# Reading a Binder Interface on Ferrous Iron Transport Protein A

The target is ferrous iron transport protein A, from Gammaproteobacteria.

Target sequence: MTARPVLLPGTQCVIEDFGDDGTLARHLLEIGITPGLQLTIVRRGPFGDPVEVAMPGTHSVVLRSGELASLRCRFVSGPLAALPCSATGRYRVRALVGGQRFARRVAGYGLQPGREFNLLPCSRGRYRLRSGDDAPVVELGRGEAVRLIVEPA

Starting binder: SRDEEKARELRRLLRQARRAKKKWLRSIMDGSASEAQKRADLEELMRILRRIKRIVEEHPGALRYLSEDERMAVEEVLMLLKWLERQQQQ

Modelled complex:
């Protein structure tokens, strides 16, 4: 399955494959990118390109967004907004980015660091989360989803 | 214990794998490296990775004696091996 990495700063993923483009695969190998590496998205240029990507034990490299999008990656950690709209499964809140007002609001939803939840598919651009089988669905907008740092549980 | 012994071997192999991977990537980047040199570097890397894979399969308990970073390194190199083996098949 082709995973399309989300290009938000702070997202970490592990490369599983280079996709089907052999020319791209050779290019990535030549700049030191191999399957198995964990990438961190550091920053993006004004129109989404170029994308600065950090890897452990090496200098950052610069990729075009199309090159990054062609990688098959496994999400490790990042903003909830970094997950594709179809993403589902069990996650854990790793951190909250923002001030006390945001932290209090999401705590009111039961979303504090350490809390596990089930991610449901997006609906109408809203992120949907459920902390238990009978718990009410919490809906978050993108502004909240960029500040909620999550990892798979 | 035997698992502890295998964990020490895994640490040693991980260091060897890191060096072999660096050498292989350098040969790919070097415009003057021969195809024979690139193949030899890849084959040495894969030999080391296959040894790591075998230890993990035969002694999964050894992983408990590795640090989190070392376990992540094992996952990294096994994923690389899986990918490299697919490239040799097709």
């Amino acid at each position: 399955m082709t995973a399309r990495p989300v290009l938000l700063p702070g997202t970490q993923c592990v490369i599983e494959d280079f996709g089907d483009d052999g020319t791209l695969a050779r290019h990535l190998l030549e700049i030191g990118i191999t399957p198995g590496l964990q990438l961190t998205i550091v920053r993006r240029g004004p129109f989404g390109d170029p994308v600065e990507v950090a890897m452990p034990g090496t200098h950052s490299v610069v990729l075009r967004s199309g090159e990054l999008a062609s990688l098959r990656c496994r999400f490790v950690s990042g903003p909830l907004a970094a997950l594709p709209c179809s993403a589902t499964g069990r996650y854990r809140v790793r951190a909250l980015v923002g001030g006390q007002r945001f932290a209090r609001r999401v705590a009111g939803y039961g979303l504090q660091p350490g809390r596990e939840f089930n991610l449901l598919p997006c609906s109408r651009g809203r992120y949907r989360l459920r902390s238990g089988d009978d718990a009410p669905v919490v809906e978050l907008g993108r502004g909240e989803a960029v500040r909620l740092i999550v990892e798979p549980a | 214990s035997r698992d502890e012994e295998k964990a020490r071997e895994l640490r040693r192999l991980l260091r060897q794998a890191r060096r072999a991977k660096k050498k292989w990537l350098r040969s790919i980047m070097d415009g003057s490296a021969s195809e024979a040199q690139k193949r030899a570097d890849l084959e040495e890397l894969m030999r080391i990775l296959r040894r790591i894979k075998r230890i993990v399969e035969e002694h999964p308990g050894a992983l408990r004696y590795l640090s989190e970073d070392e376990r992540m390194a094992v996952e990294e190199v096994l994923m690389l091996l899986k990918w490299l083996e697919r490239q040799q098949q097709q």

Every structure described here, and every rise, fall or lack of change in performance, is a computational estimate and not a laboratory measurement.

## Helix 4 across Arg74 and Asp17

What happens if the binder's helix 4 takes on two aromatic rings at once, through p.Glu75Tyr and p.Leu80Phe? In the parent sequence, meaning the best design so far and here the starting binder, Glu75 forms a salt bridge with the target's Arg74, while Leu80 only grazes the target's Thr34 and Pro35. The pair underperforms the parent sequence in silico by a wide margin, and neither change is kept. The model no longer settles on a trustworthy pose, so new contacts cannot be read. Losing the negative charge opposite Arg74 is a plausible contributor, but the changes arrive together and the blame cannot be divided.

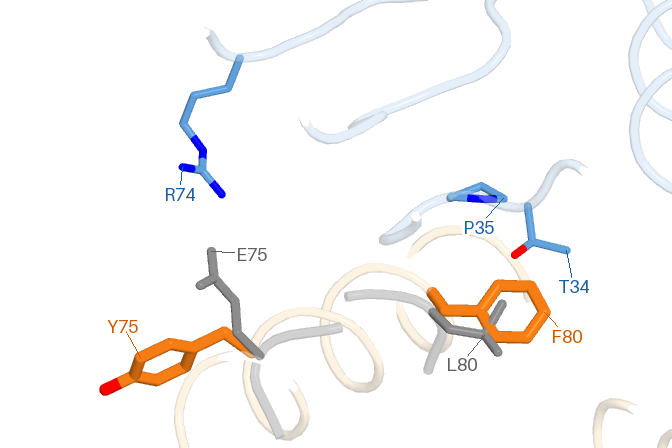
Close-up of p.Leu80Phe and p.Glu75Tyr with the target's Thr34, Pro35 and Arg74, the old side chains in gray, the new ones in orange and the target's residues in blue. Only one of the repeated predictions is pictured each time, with dashes for its possible hydrogen bonds; a bond that most other predictions lack is treated as absent in the text.

Does the exact form of the positive and polar groups matter in p.Lys38Arg with p.Arg86Asn? The binder's Lys38, on helix 2, sits near the target's Arg26, an unfavorable meeting of like charges. Its Arg86, on helix 4, forms a salt bridge with the target's Asp17. Together the changes perform about on a par with the parent sequence in silico, so the parent stays as it is. Neither new residue holds a steady contact with the target. Perhaps easing the repulsion near Arg26 offsets the lost salt bridge, though the pair cannot show this.

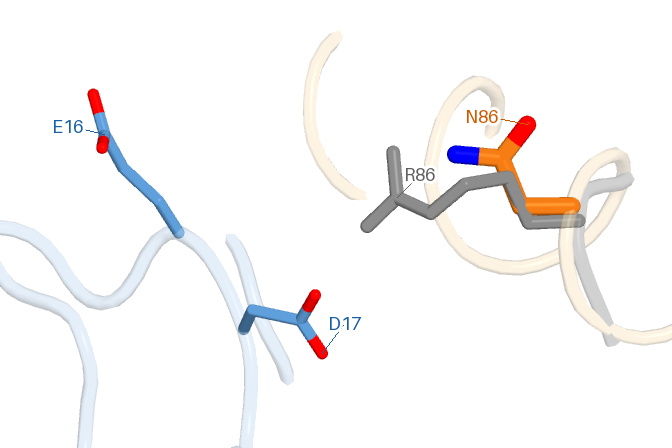
Close-up of p.Arg86Asn with the target's Glu16 and Asp17.

And if Arg86 loses its side chain altogether, as in p.Arg86Gly, made alone? Again the residue at stake is the one that pairs with the target's Asp17. This change is predicted to weaken binding, and it is set aside. Gly86 makes no steady contact, although the binder's Ile28, on helix 1, now packs against the target's Leu29. The lost salt bridge is not a full explanation, because asparagine loses it too without a clear predicted cost. Glycine goes further, leaving no side chain at all, and that may be the difference.

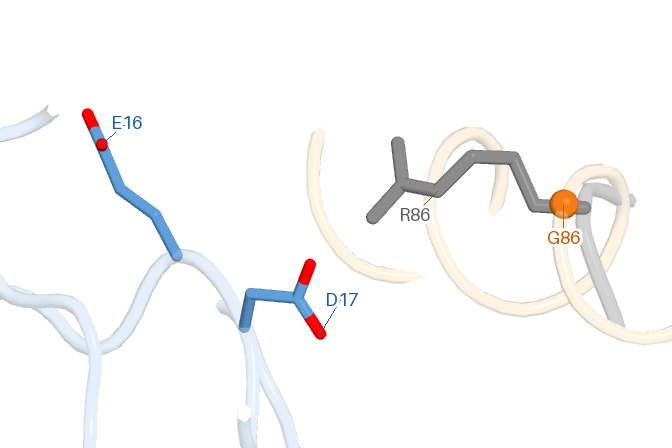
Close-up of p.Arg86Gly with the target's Glu16 and Asp17.

## Two methionines, and the leucine at Thr34

Can histidine stand in for methionine on two helices at once, in p.Met29His and p.Met79His? On helix 1 the binder's Met29 lies against the target's Glu30; on helix 4 its Met79 lies against Glu16 and Gly36. The double change comes out about level with the parent sequence in silico and is not carried forward. His29 still rests on Glu30. His79 keeps Glu16 and Gly36, adds Pro35, and hydrogen-bonds to the backbone of Glu16, while the binder's Glu75 loses its salt bridge with Arg74. Histidine is large enough to preserve packing and polar enough to add a hydrogen bond, which may balance the loss.

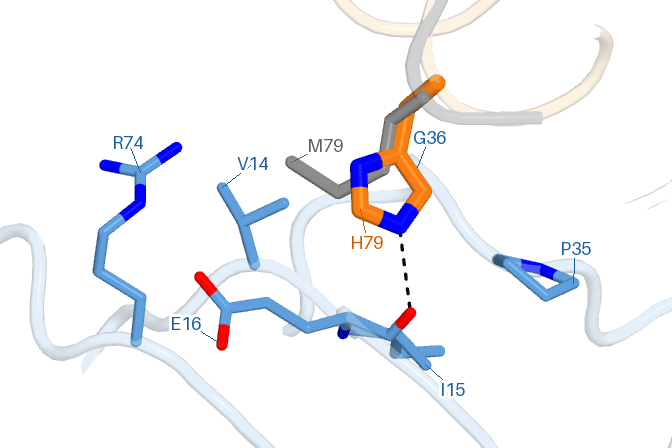
Close-up of p.Met79His with the target's Val14, Ile15, Glu16, Pro35, Gly36 and Arg74.

How much does a greasy side chain matter at position 25? The change is p.Leu25Gln, on helix 1, where the parent's leucine packs against the target's Thr34. Glutamine underperforms the parent sequence in silico, and leucine stays. The variant's pose is too uncertain to say what Gln25 touches. The likely reason is polarity: glutamine is similar in length to leucine but gives up its nonpolar surface.

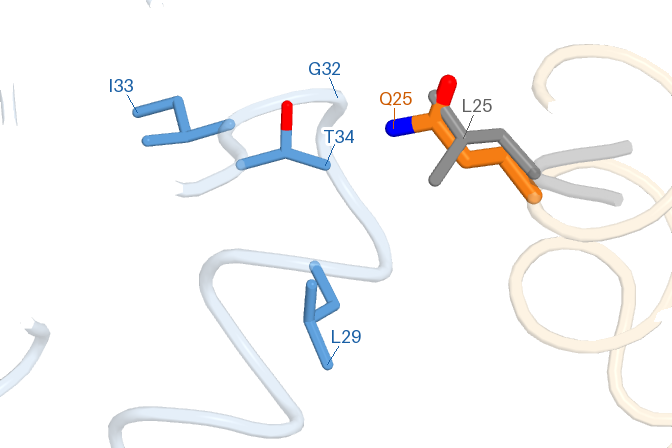
Close-up of p.Leu25Gln with the target's Leu29, Gly32, Ile33 and Thr34.

## Lys21 at Thr34, and Met79 at Glu16

One turn earlier on helix 1, would a shorter polar residue do the work of lysine? In p.Lys21Asn, the residue being replaced both hydrogen-bonds to the target's Thr34 and packs against it. The change is predicted to weaken binding severely, so the parent sequence is unchanged. No reliable placement emerges for Asn21. Asparagine can still form hydrogen bonds, but it is shorter and carries no charge, so reach, positive charge or both may be what is missing.

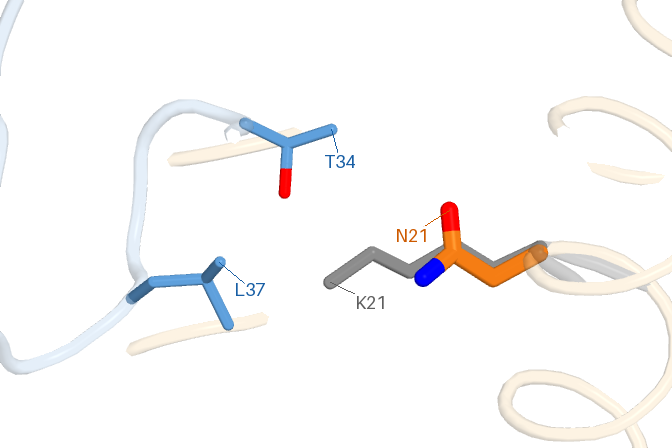
Close-up of p.Lys21Asn with the target's Thr34 and Leu37, the variant laid onto the earlier design's pose.

If histidine can occupy position 79, can serine? The trial is p.Met79Ser, made alone, and it takes away the methionine that packs on the target's Glu16 and Gly36. Serine underperforms the parent sequence in silico and is dropped. Its contacts cannot be read with confidence. Serine is both small and polar, so lost bulk is a reasonable inference; the larger histidine, tried alongside a change at position 29, shows no such drop.

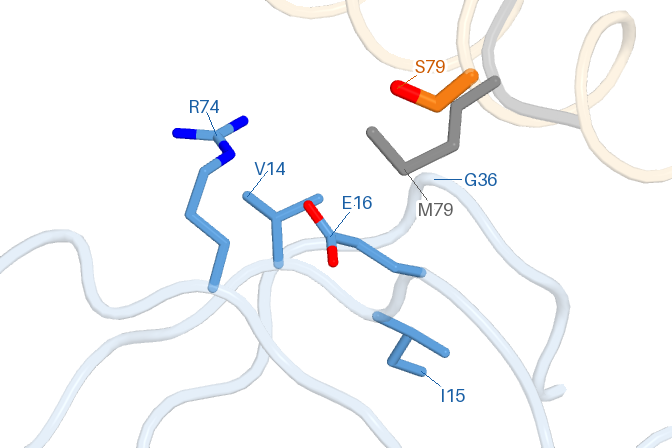
Close-up of p.Met79Ser with the target's Val14, Ile15, Glu16, Gly36 and Arg74.

What if lysine leaves one helix and appears on another, through p.Lys21Tyr and p.Met72Lys? Lys21 is the residue bonded to and packed on the target's Thr34; Met72, on helix 4, just reaches the target's Gln38. The pair is predicted to weaken binding by a large amount, and the parent sequence stands. The binding pose is again unreliable. Tyrosine offers size and a hydroxyl but no positive charge, which may hurt at position 21. The new lysine at 72 could also contribute, and this trial cannot separate them.

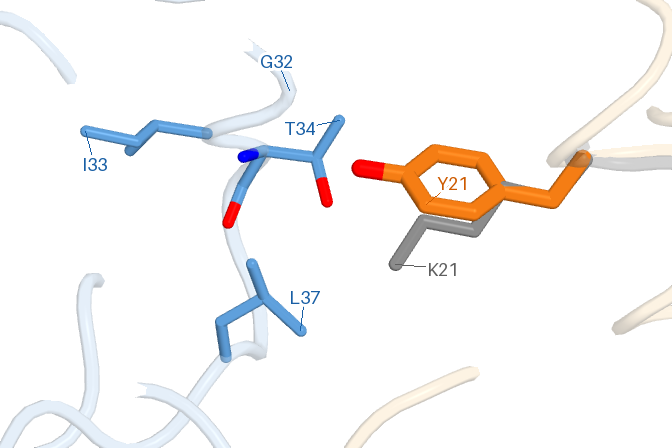
Close-up of p.Lys21Tyr with the target's Gly32, Ile33, Thr34 and Leu37, the variant laid onto the earlier design's pose.

## Leu25 and Leu80 around Thr34

Could an aromatic ring replace the leucine at position 25 while lysine takes over from arginine at 86? The changes are p.Leu25Tyr and p.Arg86Lys. The first removes the leucine packed on the target's Thr34; the second keeps a positive charge where Arg86 pairs with Asp17. Together they fall far short of the parent sequence in silico, and neither is retained. No dependable contacts can be assigned to the new residues. Because lysine preserves the charge, the bulkier, partly polar tyrosine is a reasonable suspect, but only a suspect.

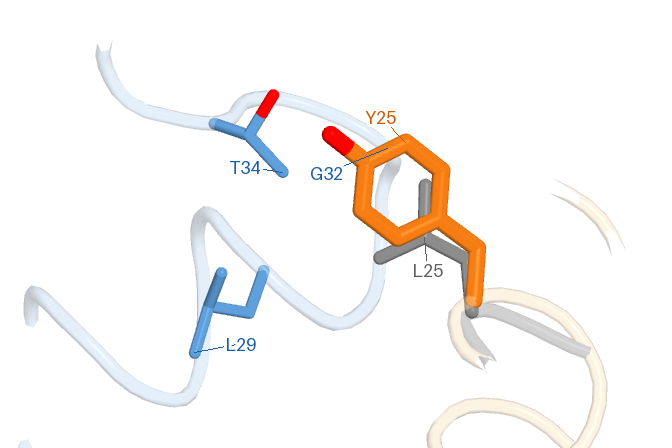
Close-up of p.Leu25Tyr with the target's Leu29, Gly32 and Thr34, the variant laid onto the earlier design's pose.

Does phenylalanine at position 80 fare differently in other company, here p.Leu80Phe with p.Arg86Gln? Leu80 has only light contact with the target's Thr34 and Pro35, and Arg86 holds its salt bridge with Asp17. The pair underperforms the parent sequence in silico, and both changes are discarded. Yet Phe80 does what one might hope, packing against both Thr34 and Pro35. Gln86, being neutral, has no steady contact. The contacts do not fully explain the result, since asparagine at 86 also loses the salt bridge without a clear penalty; more packing at one site is simply not enough here.

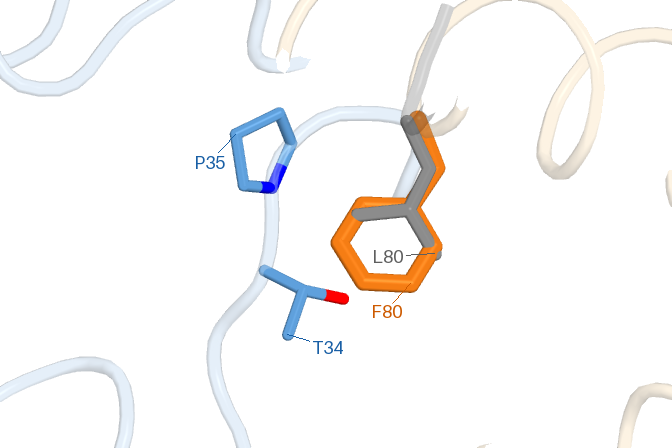
Close-up of p.Leu80Phe with the target's Thr34 and Pro35.

What does histidine do when it replaces a leucine and a glutamate together, in p.Leu25His and p.Glu75His? The leucine packs on the target's Thr34, and the glutamate forms the salt bridge with Arg74. This double change is predicted to weaken binding greatly, and the parent sequence remains the starting binder. The pose is not reliable enough to show where either histidine goes. Histidine is more polar than leucine and cannot supply glutamate's negative charge, so either site could suffer; their shares stay unknown.

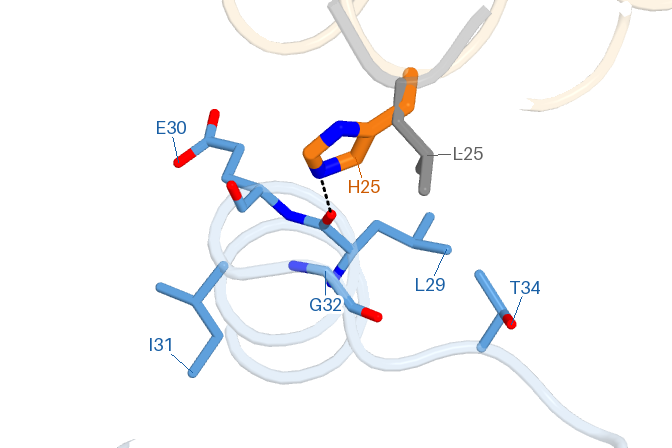
Close-up of p.Leu25His with the target's Leu29, Glu30, Ile31, Gly32 and Thr34.

## Helix 1 at Glu30, helix 4 at Gly36

Suppose two side chains are trimmed to alanine, p.Met29Ala and p.Asp41Ala. Met29 packs on the target's Glu30, whereas Asp41, on helix 2, has no steady contact with the target. The pair outperforms the parent sequence in silico by a large margin, so both changes are carried forward. Ala29 now only brushes Glu30, Ile28 packs on the target's Leu29, and the salt bridge between Glu75 and Arg74 is lost. Taking a nonpolar side chain away from a charged glutamate may help. Asp41 touches nothing before or after, so the contacts do not reveal its share.

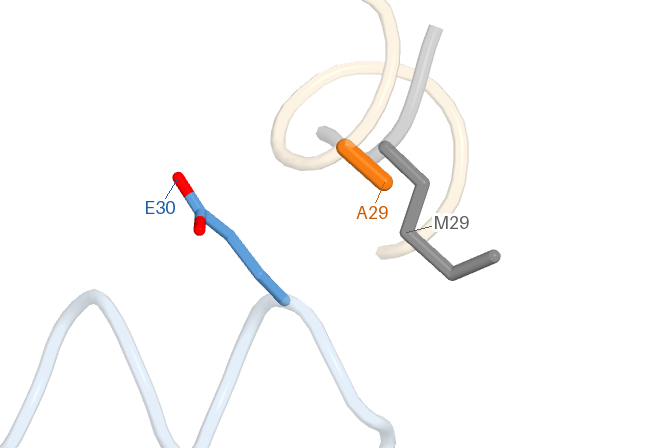
Close-up of p.Met29Ala with the target's Glu30.

With those alanines in the parent sequence, can helix 4 give up a side chain too? The change is p.Glu76Gly, which removes a glutamate packed on the target's Gly36. It is predicted to strengthen binding, a plain gain, and it joins the parent sequence. Gly76 makes only slight contact with Pro35 and Gly36. Around it, Glu75 regains its salt bridge with Arg74, Met79 packs on Val14, and Leu80 packs on Pro35. There are losses as well: Trp83 gives up its hydrogen bond to and packing on Asp17, and Arg86 its hydrogen bond to the backbone of Glu16. Removing a bulky charged side chain beside Gly36 may leave room for the neighboring contacts.

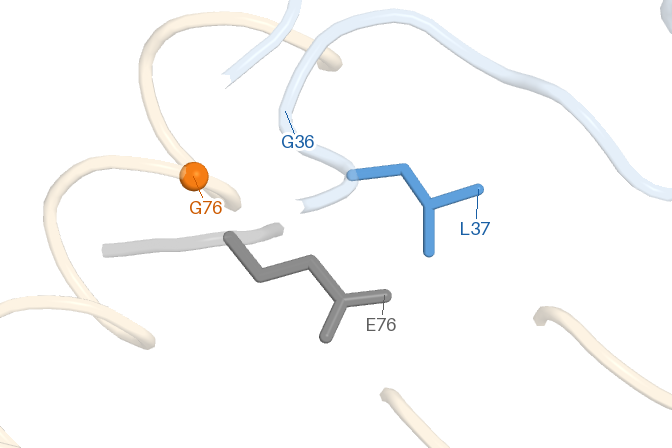
Close-up of p.Glu76Gly with the target's Gly36 and Leu37.

## Met72, Lys21 and Lys23

Now that the binder's Met72 packs on the target's Val76, is that contact worth much? The trial is p.Met72Ser, on helix 4. Serine performs about the same as the parent sequence in silico, so methionine stays by default. Ser72 has no steady contact with the target, as its small, polar side chain might suggest. The nonpolar touch on Val76 therefore seems to add little.

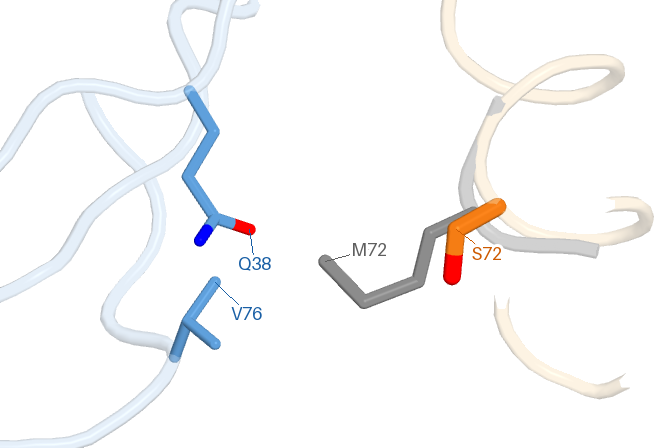
Close-up of p.Met72Ser with the target's Gln38 and Val76.

Position 21 returns: what if its lysine, bonded to and packed on the target's Thr34, becomes another long, positive residue, in p.Lys21Arg? Binding is predicted to stay about as it is, and the parent sequence is not altered. Arg21 keeps a hydrogen bond to Thr34, adds one to the backbone of Gly32, and packs on Leu37. Similar length and charge probably explain why arginine is tolerated, though the extra contacts bring no clear predicted gain.

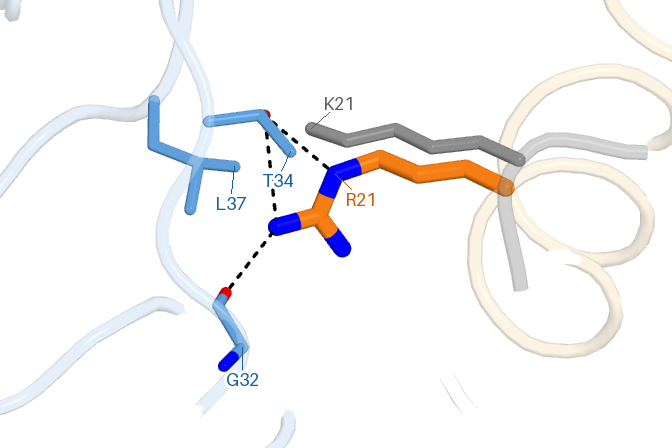
Close-up of p.Lys21Arg with the target's Gly32, Thr34 and Leu37.

And the same swap two residues along, p.Lys23Arg, where lysine has no steady contact with the target? It is neither better nor worse in silico to any clear degree, and lysine remains. Arg23 makes no steady contact either. One positive residue replaces another away from the target, so a flat result is unsurprising.

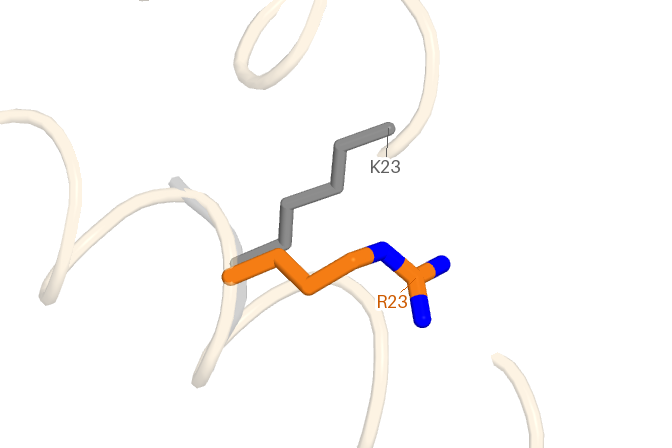
Close-up of p.Lys23Arg, with no target residue close enough to be drawn.

The best design overall therefore carries p.Met29Ala, p.Asp41Ala and p.Glu76Gly, and far outperforms the starting binder in silico.

Final binder: SRDEEKARELRRLLRQARRAKKKWLRSIADGSASEAQKRAALEELMRILRRIKRIVEEHPGALRYLSEDERMAVEGVLMLLKWLERQQQQ

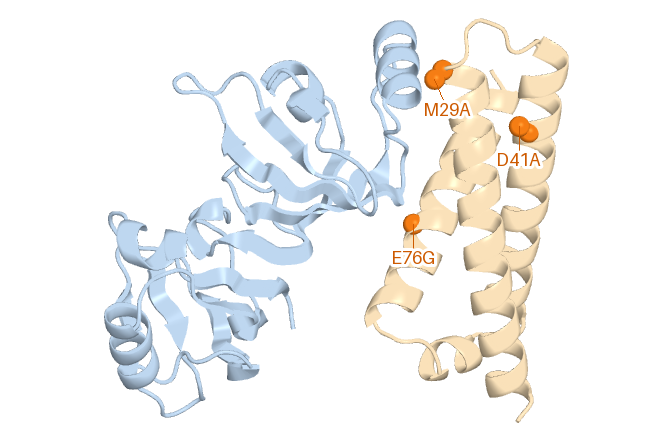
The whole final complex, with the target in pale blue, the binder in pale orange and the side chains that differ from the start shown as orange spheres.

## What this target wants from a binder

The predictions favor a two-helix grip. On helix 1, position 21 suits a long, positively charged side chain at Thr34: lysine and arginine perform alike, asparagine does far worse, and tyrosine fails in a paired trial. Position 25 favors leucine, which in the final model packs on Leu29, Gly32 and Thr34; glutamine alone is worse, and tyrosine and histidine do badly in pairs. Trp24 and Ile28 also pack on Leu29, though neither is varied. At position 29, beside Glu30, small alanine appears in a much better pair, while histidine appears in a neutral one.

On helix 4, glutamate at 75 suits Arg74, and both replacements come in pairs that do far worse. Still, the salt bridge is absent from one much improved model, so it is not indispensable. Glycine is favored at 76, beside Gly36. Position 79 favors bulk, with methionine or perhaps histidine preferred over serine. Leu80 packs on Pro35 in the final model, and phenylalanine there has no success in either pair. Trp83, never varied, packs on Phe18, Leu29 and Pro35. Arg86 pairs with Asp17; glycine is worse there, but the paired trials leave the value of its charge unsettled.

What to avoid, then, is polar replacement of Leu25, a short or uncharged residue at 21, and a small polar one at 79. Positions 23 and 72 look permissive to the single changes tried, arginine and serine. The broader lesson is that more contacts do not guarantee a better prediction, and that trimming a poorly matched side chain can serve a design better than enlarging one.